Designing a minibinder against a DUF192 domain-containing protein

The target is a DUF192 domain-containing protein from Bacillota.

Target sequence: MIYNHTKRNIVCQEVETAFTFVARFKGLMFREQINATKGLLLAPCDSVHMFFMRFPIDVVFIDKHYKVVGIELGLKPWRMSRRYKTARFALELPAGRAKDSGVVVGDVLELK

Starting binder sequence: DEPLSAEELEEMIEFLEDALEQLEEELANAEENGGSEEEIAEYEDAIKLAKAALDIYEKALAQ

Backbone model:
Amino acid sequence: MIYNHTKRNIVCQEVETAFTFVARFKGLMFREQINATKGLLLAPCDSVHMFFMRFPIDVVFIDKHYKVVGIELGLKPWRMSRRYKTARFALELPAGRAKDSGVVVGDVLELK
Amino acid sequence: DEPLSAEELEEMIEFLEDALEQLEEELANAEENGGSEEEIAEYEDAIKLAKAALDIYEKALAQ
């Protein structure tokens, strides 16, 4: 679970993890959708690609102190995010979830 | 949606070339260090996908 300590709400209920280079590269490729309560946490990660993706996603970039340092809303298939040099994690969410949760740059998250 | 610019395509190609190099290095390490058949297959699959994506972007750049 990813919790927003600053906002006192849940950003992502069920977190899958991608901690190897190959797992991060494959990510959510070829999936038809991502469940509204799920997300993918990539670590280490400072940019996200959308190769072979079938739907847009929201991406929350988080530094080593668990602070949000970047947010990309509705990142489209076959695009790539910006690079966030201080990011150590990328949280991939269903498109719209980051906005609905109210997460913004500067918020402090907690991994439970 | 707007097509990727030549500059954006070149950035994607460079990223994929770097990723492919790292995937091939990790595959070689897994083979040398007795990685499982499943681990090796996972790297081989990712390499195939990286090459397929690279081909797509290179063709887009050439048009």
């Amino acid at each position: 679970m990813i919790y927003n300590h600053t906002k006192r709400n849940i950003v992502c209920q069920e977190v899958e993890t991608a901690f190897t280079f190959v797992a991060r590269f494959k990510g959510l490729m070829f999936r038809e959708q991502i469940n509204a309560t799920k997300g993918l946490l990539l670590a280490p990660c400072d940019s996200v690609h959308m190769f072979f993706m079938r739907f847009p996603i929201d991406v929350v970039f988080i530094d080593k102190h668990y602070k949000v340092v970047g947010i990309e809303l509705g990142l489209k298939p076959w695009r790539m995010s910006r690079r966030y040099k201080t990011a150590r994690f990328a949280l991939e969410l269903p498109a719209g979830r980051a906005k609905d949760s109210g997460v913004v740059v500067g918020d402090v998250l907690e991994l439970k | 949606d707007e097509p990727l610019s030549a500059e954006e395509l070149e950035e994607m190609i460079e990223f994929l070339e770097d990723a492919l190099e790292q995937l091939e290095e990790e595959l070689a390490n897994a083979e040398e260090n007795g990685g499982s058949e499943e681990e090796i297959a996972e790297y081989e699959d990712a390499i195939k996908l990286a090459k397929a994506a690279l081909d797509i972007y290179e063709k887009a750049l050439a048009q």

All structures and effects described here come from computer prediction, and none has been measured.

1. The first mutant carries E42D in the binder's second helix, where E42 lies against target V22. Predicted binding is about unchanged, so the starting design remains the current lead. D42 still reaches V22 and adds a salt bridge to target K26. The new charge pair earns little, perhaps because water competes for both partners.

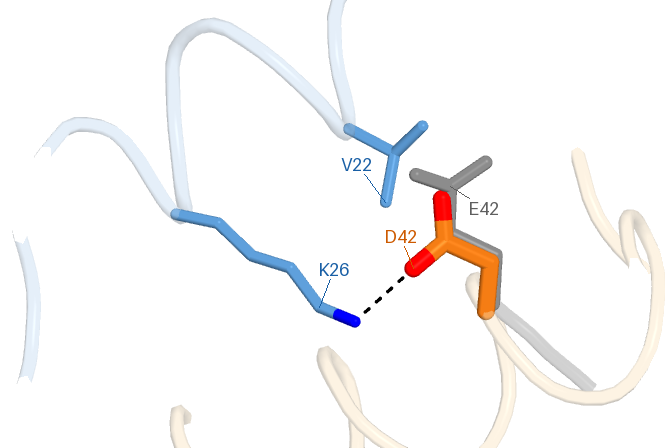
Binder edit E42D beside target V22 and K26, with the old side chain in gray, the new one in orange and target residues in blue. Only one of the repeated predictions is pictured each time, with dashes for its possible hydrogen bonds; some don't hold up in repeat predictions, and the text doesn't count them.

2. A19S changes an alanine in the first helix that rests on target F25. The edit is predicted to be tolerated, without a gain, and is not kept. Serine meets the same ring, probably because it is small enough to fit where alanine does.

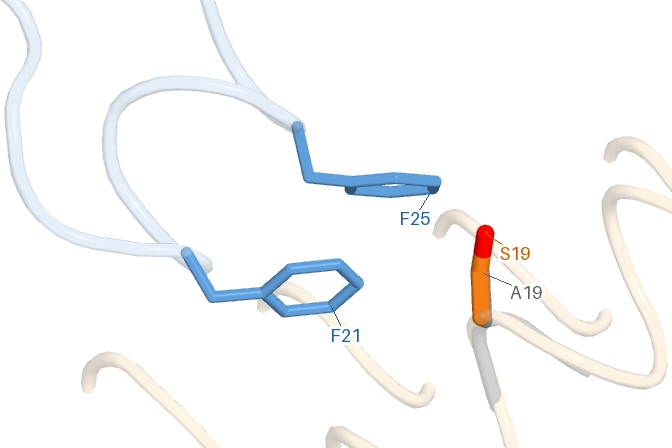
Binder edit A19S with target F21 and F25.

3. This mutant combines L4Y and M12Y. L4, in the binder's opening loop, leans on target R79, while M12, in the first helix, contacts target F51, R79 and M80. Computed binding goes up sharply, and the mutant becomes the current lead. Y4 keeps the R79 contact and hydrogen-bonds to the backbone of target W78. Y12 lies against R79 and M80 and hydrogen-bonds to the M80 backbone. Tyrosine plausibly suits this target loop because its ring covers long side chains while its hydroxyl reaches exposed backbone. The share of each edit is unknown.

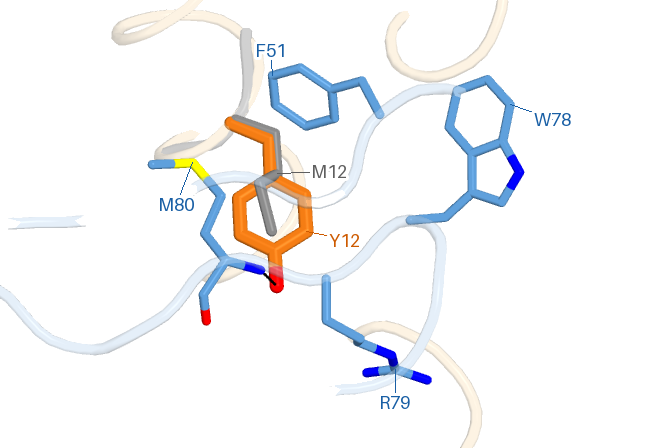
Binder edit M12Y with target F51, W78, R79 and M80.

4. Next come P3R, at a loop proline that only grazes target R79, and L23I, at a first-helix leucine that contacts target F21, V22 and F25. Predicted binding is reduced, and both edits are dropped. R3 still only grazes R79, and I23 retains F21 alone. Binder D1 also loses its salt bridge to target K76, and binder E42 leaves V22. Isoleucine branches close to the backbone and may fit this hydrophobic patch poorly, although an altered loop could also contribute.

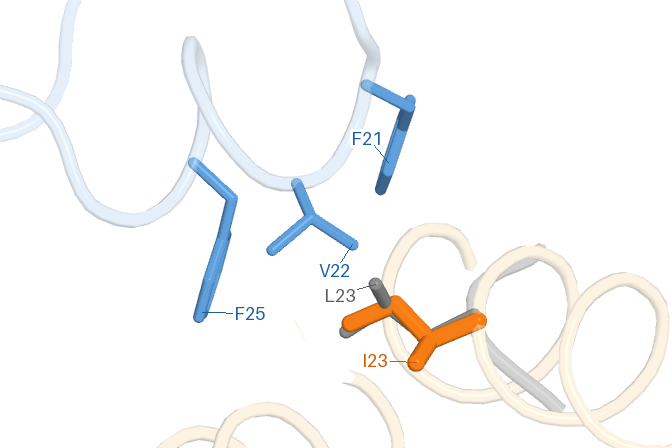
Binder edit L23I with target F21, V22 and F25.

5. E8Y and Q22E both fall in the first helix. In the current lead, E8 forms a salt bridge with target R79, and Q22 lies along target F21. The pair is predicted to be severely damaging and is discarded. Y8 finds no lasting partner, whereas E22 still meets F21. Binder Y4 gains a hydrogen bond to R79, which evidently does not compensate. The missing salt bridge is the likelier cause, though this mutant alone cannot separate the edits.

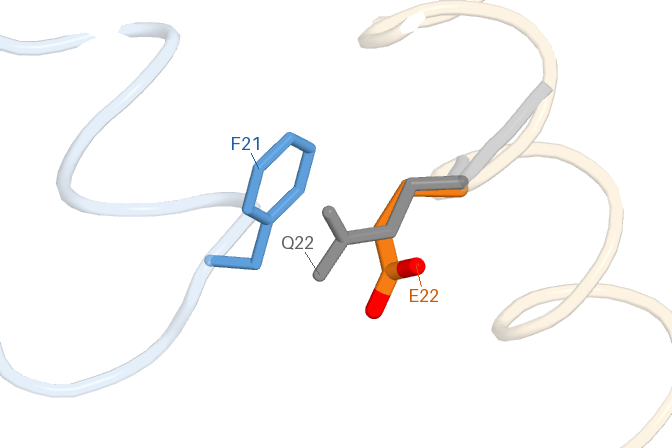
Binder edit Q22E with target F21.

6. L16N replaces a first-helix leucine that contacts target F25 and F51, and E26A shortens a glutamate on that helix that now just brushes target F21. Computed binding falls steeply, so the current lead stands. N16 keeps only F51, and A26 makes no stable contact. Binder Y12 picks up F51 and binder F15 picks up F25, but binder L23 loses target V22 and F25, and binder E42 also loses V22. A polar amide among aromatic rings probably disturbs the surrounding packing, though E26A may share the cost.

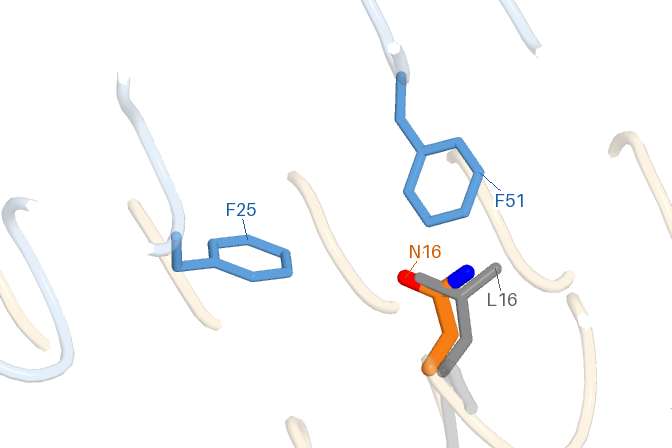
Binder edit L16N with target F25 and F51.

7. F15D and A53R alter one position on each helix. F15 sits against target H49, F51 and M80, and A53 against target F51 and F52. Predicted binding is greatly reduced, and neither edit is retained. The binder can no longer be placed reliably on the target, so no new contacts can be described. Both edits push a charge into a largely nonpolar surface, one removing a ring and the other adding bulk, and either could be enough.

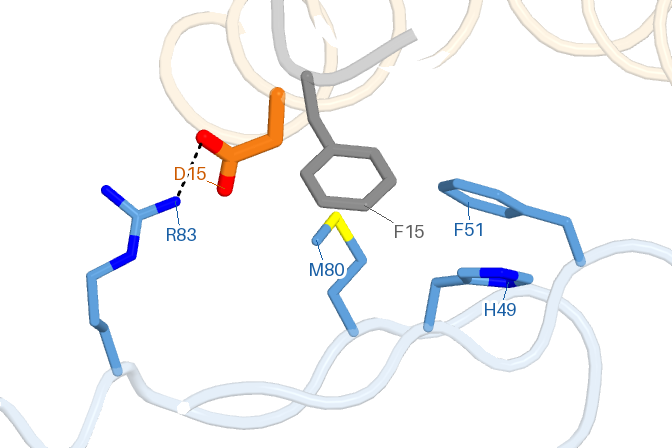
Binder edit F15D with target H49, F51, M80 and R83.

8. E21P changes a binder glutamate within the first helix that has no regular partner on the target. The edit is predicted to be highly damaging and is set aside. P21 has no partner either, and the added contacts, binder F15 with target F25 and binder A46 with target K26, do not explain the loss. Proline lacks the backbone NH that a helix needs for hydrogen bonding, so it likely distorts the helix that presents much of the interface.

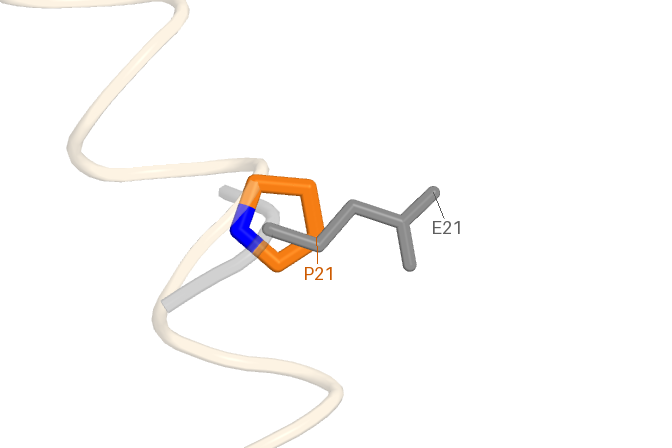
Binder edit E21P, with no target residue near enough to be drawn.

9. Q22V and L23P change neighbors in the first helix. Q22 contacts target F21, and L23 contacts target F21, V22 and F25. Computed binding goes down a long way, leaving the current lead in place. Both new residues reach only F21, and binder A19 loses F25. Proline is the stronger suspect because it both removes the leucine and interrupts the helix, but valine is also a poor helix former.

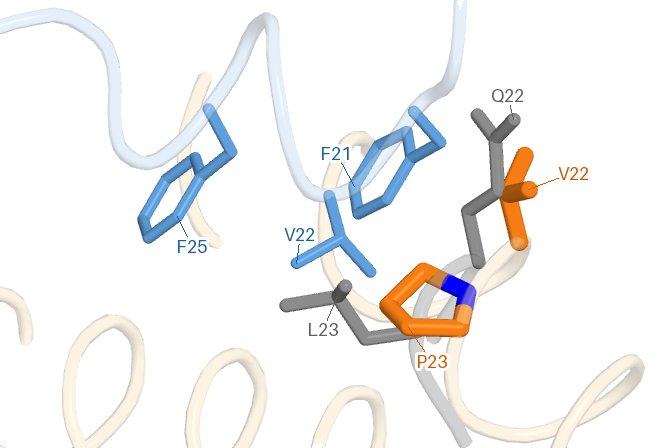
Binder edits L23P and Q22V with target F21, V22 and F25.

10. This mutant pairs Y12D with Q22A. Y12 covers target R79 and M80 and bonds to the M80 backbone, while Q22 flanks target F21. Predicted binding is much reduced, and the edits are abandoned. No dependable arrangement of the complex emerges. Aspartate might seem a good partner for R79, but it is too short to reproduce the tyrosine's reach and has no ring. That is a plausible cause, though Q22A is not tested alone.

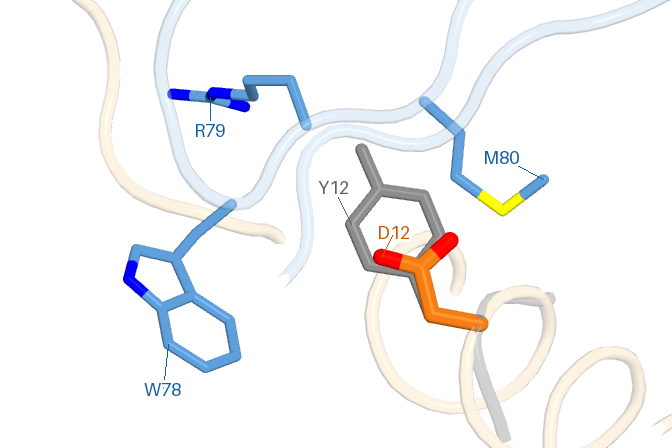
Binder edit Y12D with target W78, R79 and M80.

11. Q22E now appears by itself, again replacing the glutamine beside target F21. It is predicted to be tolerated, with no real change, and the current lead is retained. E22 keeps the contact, probably through the methylene groups that glutamate and glutamine share. This result points to E8Y as the main source of the loss in mutant 5.

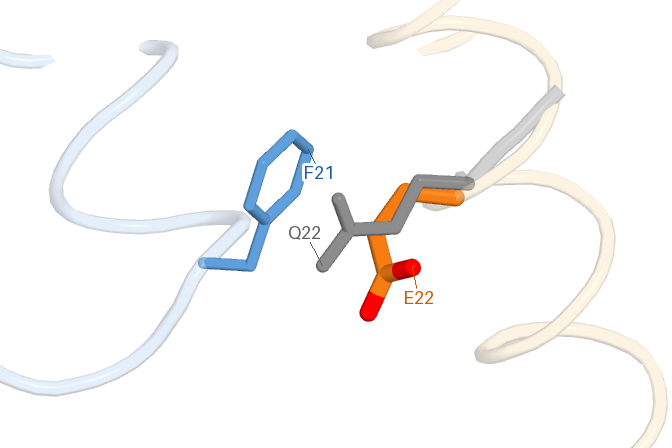
Binder edit Q22E with target F21.

12. E8W replaces the glutamate that pairs with target R79. Computed binding drops heavily, and the edit is rejected. W8 does lie against R79, but the salt bridge is gone. So are the hydrogen bonds from the backbone of binder E2 to R79 and from binder Y4 to the backbone of target W78. Together with E8Y, this suggests that a ring cannot stand in for the negative charge, which may help organize the contacts around R79.

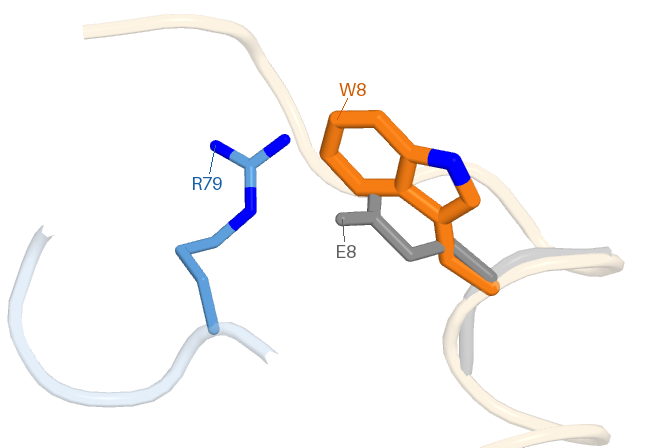
Binder edit E8W with target R79.

13. E11R changes a first-helix glutamate with no consistent target contact, and Y43A removes a second-helix ring that rests on target V22. The combination is predicted to be advantageous and becomes the current lead. R11 hydrogen-bonds to the backbone of target S81, while A43 only skims V22. Binder E42 trades its V22 contact for a salt bridge with target K26. Arginine's long reach may extend the bonding along the target loop, but the gain cannot be assigned to either edit.

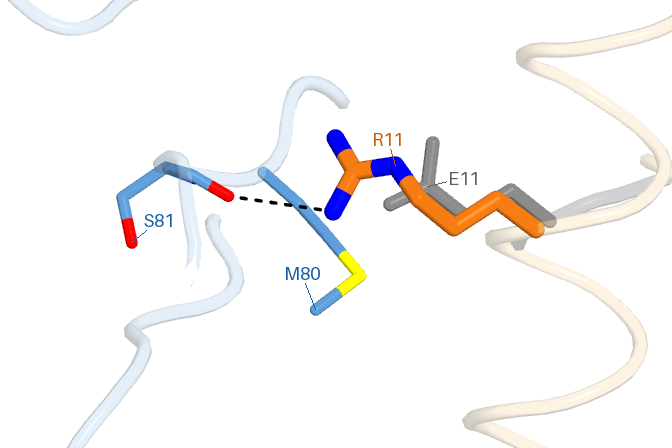
Binder edit E11R with target M80 and S81.

14. Y57F removes a hydroxyl near the end of the second helix. Y57 contacts target F51 and W78 and hydrogen-bonds to the W78 backbone. Predicted binding is improved, making this mutant the current lead. F57 keeps both ring contacts without the hydrogen bond, and binder Y12 now also meets F51. The hydroxyl may cost more to bury than its bond repays, or its removal may let the rings settle together.

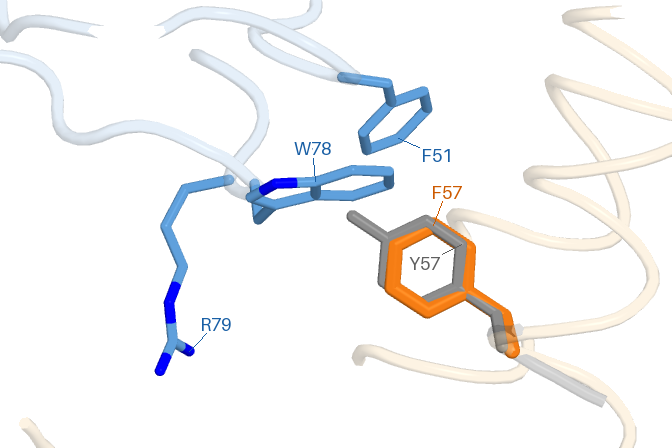
Binder edit Y57F with target F51, W78 and R79.

15. A46G and F57Y are both in the second helix, where A46 contacts target K26 and F57 contacts target F51 and W78. Computed binding goes down, and neither edit is carried forward. G46 makes only glancing contact with target F25 and K26, while Y57 restores the bond to the W78 backbone. Undoing the previous edit probably explains at least part of the decline. Glycine may add to it by removing a methyl group and loosening the helix.

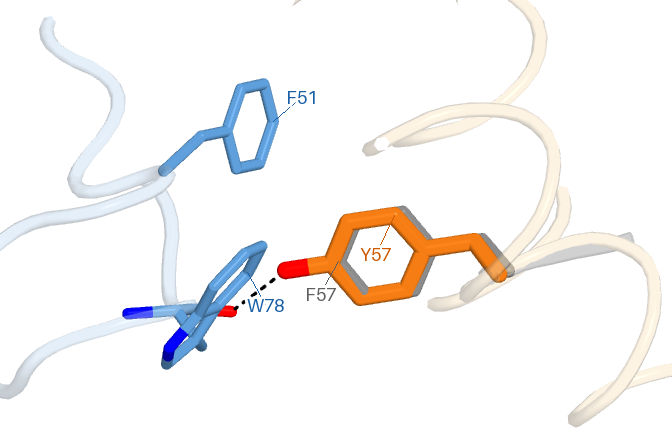
Binder edit F57Y with target F51 and W78.

16. E2Y alters a loop residue whose backbone hydrogen-bonds to target R79, and A53T enlarges the alanine facing target F51 and F52. This mutant is predicted to be damaging, so the current lead holds. Y2 preserves the backbone bond and also lies against R79. T53 loses F52, and binder I56 and F57 both lose target W78. The branched threonine may wedge the second helix away from these rings, although an effect of E2Y cannot be excluded.

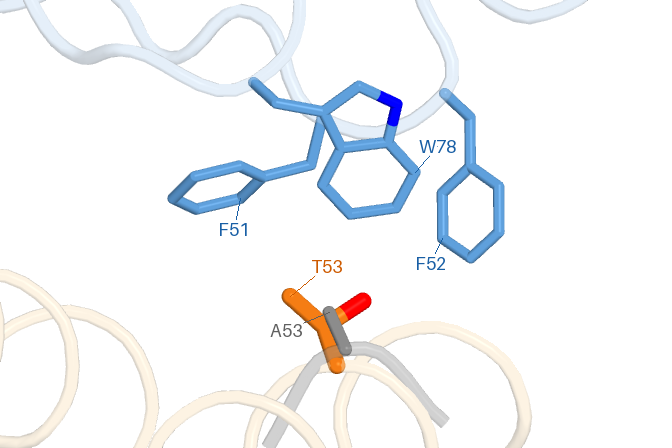
Binder edit A53T with target F51, F52 and W78.

17. E42Q removes the charge from a second-helix residue whose backbone, in the current lead, hydrogen-bonds to target K26. Predicted binding is essentially unchanged, and the edit is not adopted. Q42 keeps that bond and adds another to K26 through its side chain. As with E42D, an extra polar contact here appears to count for little.

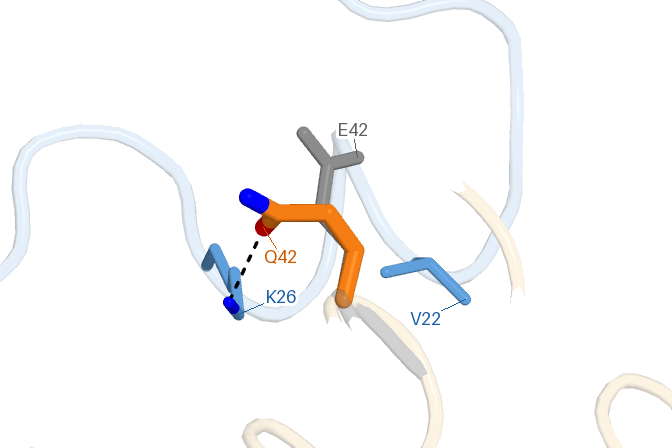
Binder edit E42Q with target V22 and K26.

The best design overall is mutant 14, which carries L4Y, E11R, M12Y, Y43A and Y57F. Its predicted binding is far better than that of the starting design, and its interface is modelled with confidence.

Final binder sequence: DEPYSAEELERYIEFLEDALEQLEEELANAEENGGSEEEIAEAEDAIKLAKAALDIFEKALAQ

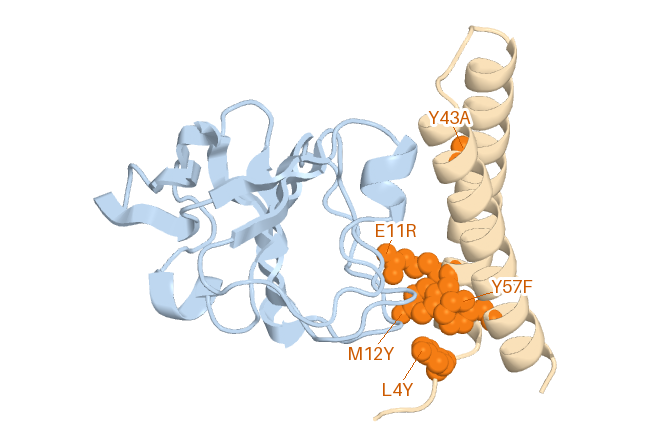
The whole final complex, with the target in pale blue, the binder in pale orange and side chains that differ from the start as orange spheres.

The predictions favor a binder that covers the target's aromatic surface with closely fitting nonpolar side chains. Binder F15, L16 and L23 span the region from target F21 and F25 to F51 and M80, while binder L49, I56 and F57 meet target F30, F52, F51 and W78. At binder position 57, phenylalanine is preferred to tyrosine. Small residues appear to suit binder positions 19, 46, 50 and 53, though position 50 is never varied.

Along the target loop from K76 to S81, the predictions favor acids facing the basic side chains and hydrogen bonds to the backbone. Binder E8 pairs with R79 and binder D1 with K76. Tyrosines at binder positions 4 and 12 and arginine at 11 reach the loop's backbone, although each arrives together with another edit. Elsewhere, binder D45 pairs with target K26, position 22 accepts glutamine or glutamate, and position 42 accepts glutamate, aspartate or glutamine.

The predictions argue against proline within the first helix and an aromatic ring in place of E8. With less certainty, because the edits come in pairs, they also disfavor short polar or acidic residues at binder positions 12, 15 and 16, isoleucine at 23 and larger side chains at 53. An added hydrogen bond or salt bridge does not by itself ensure better predicted binding.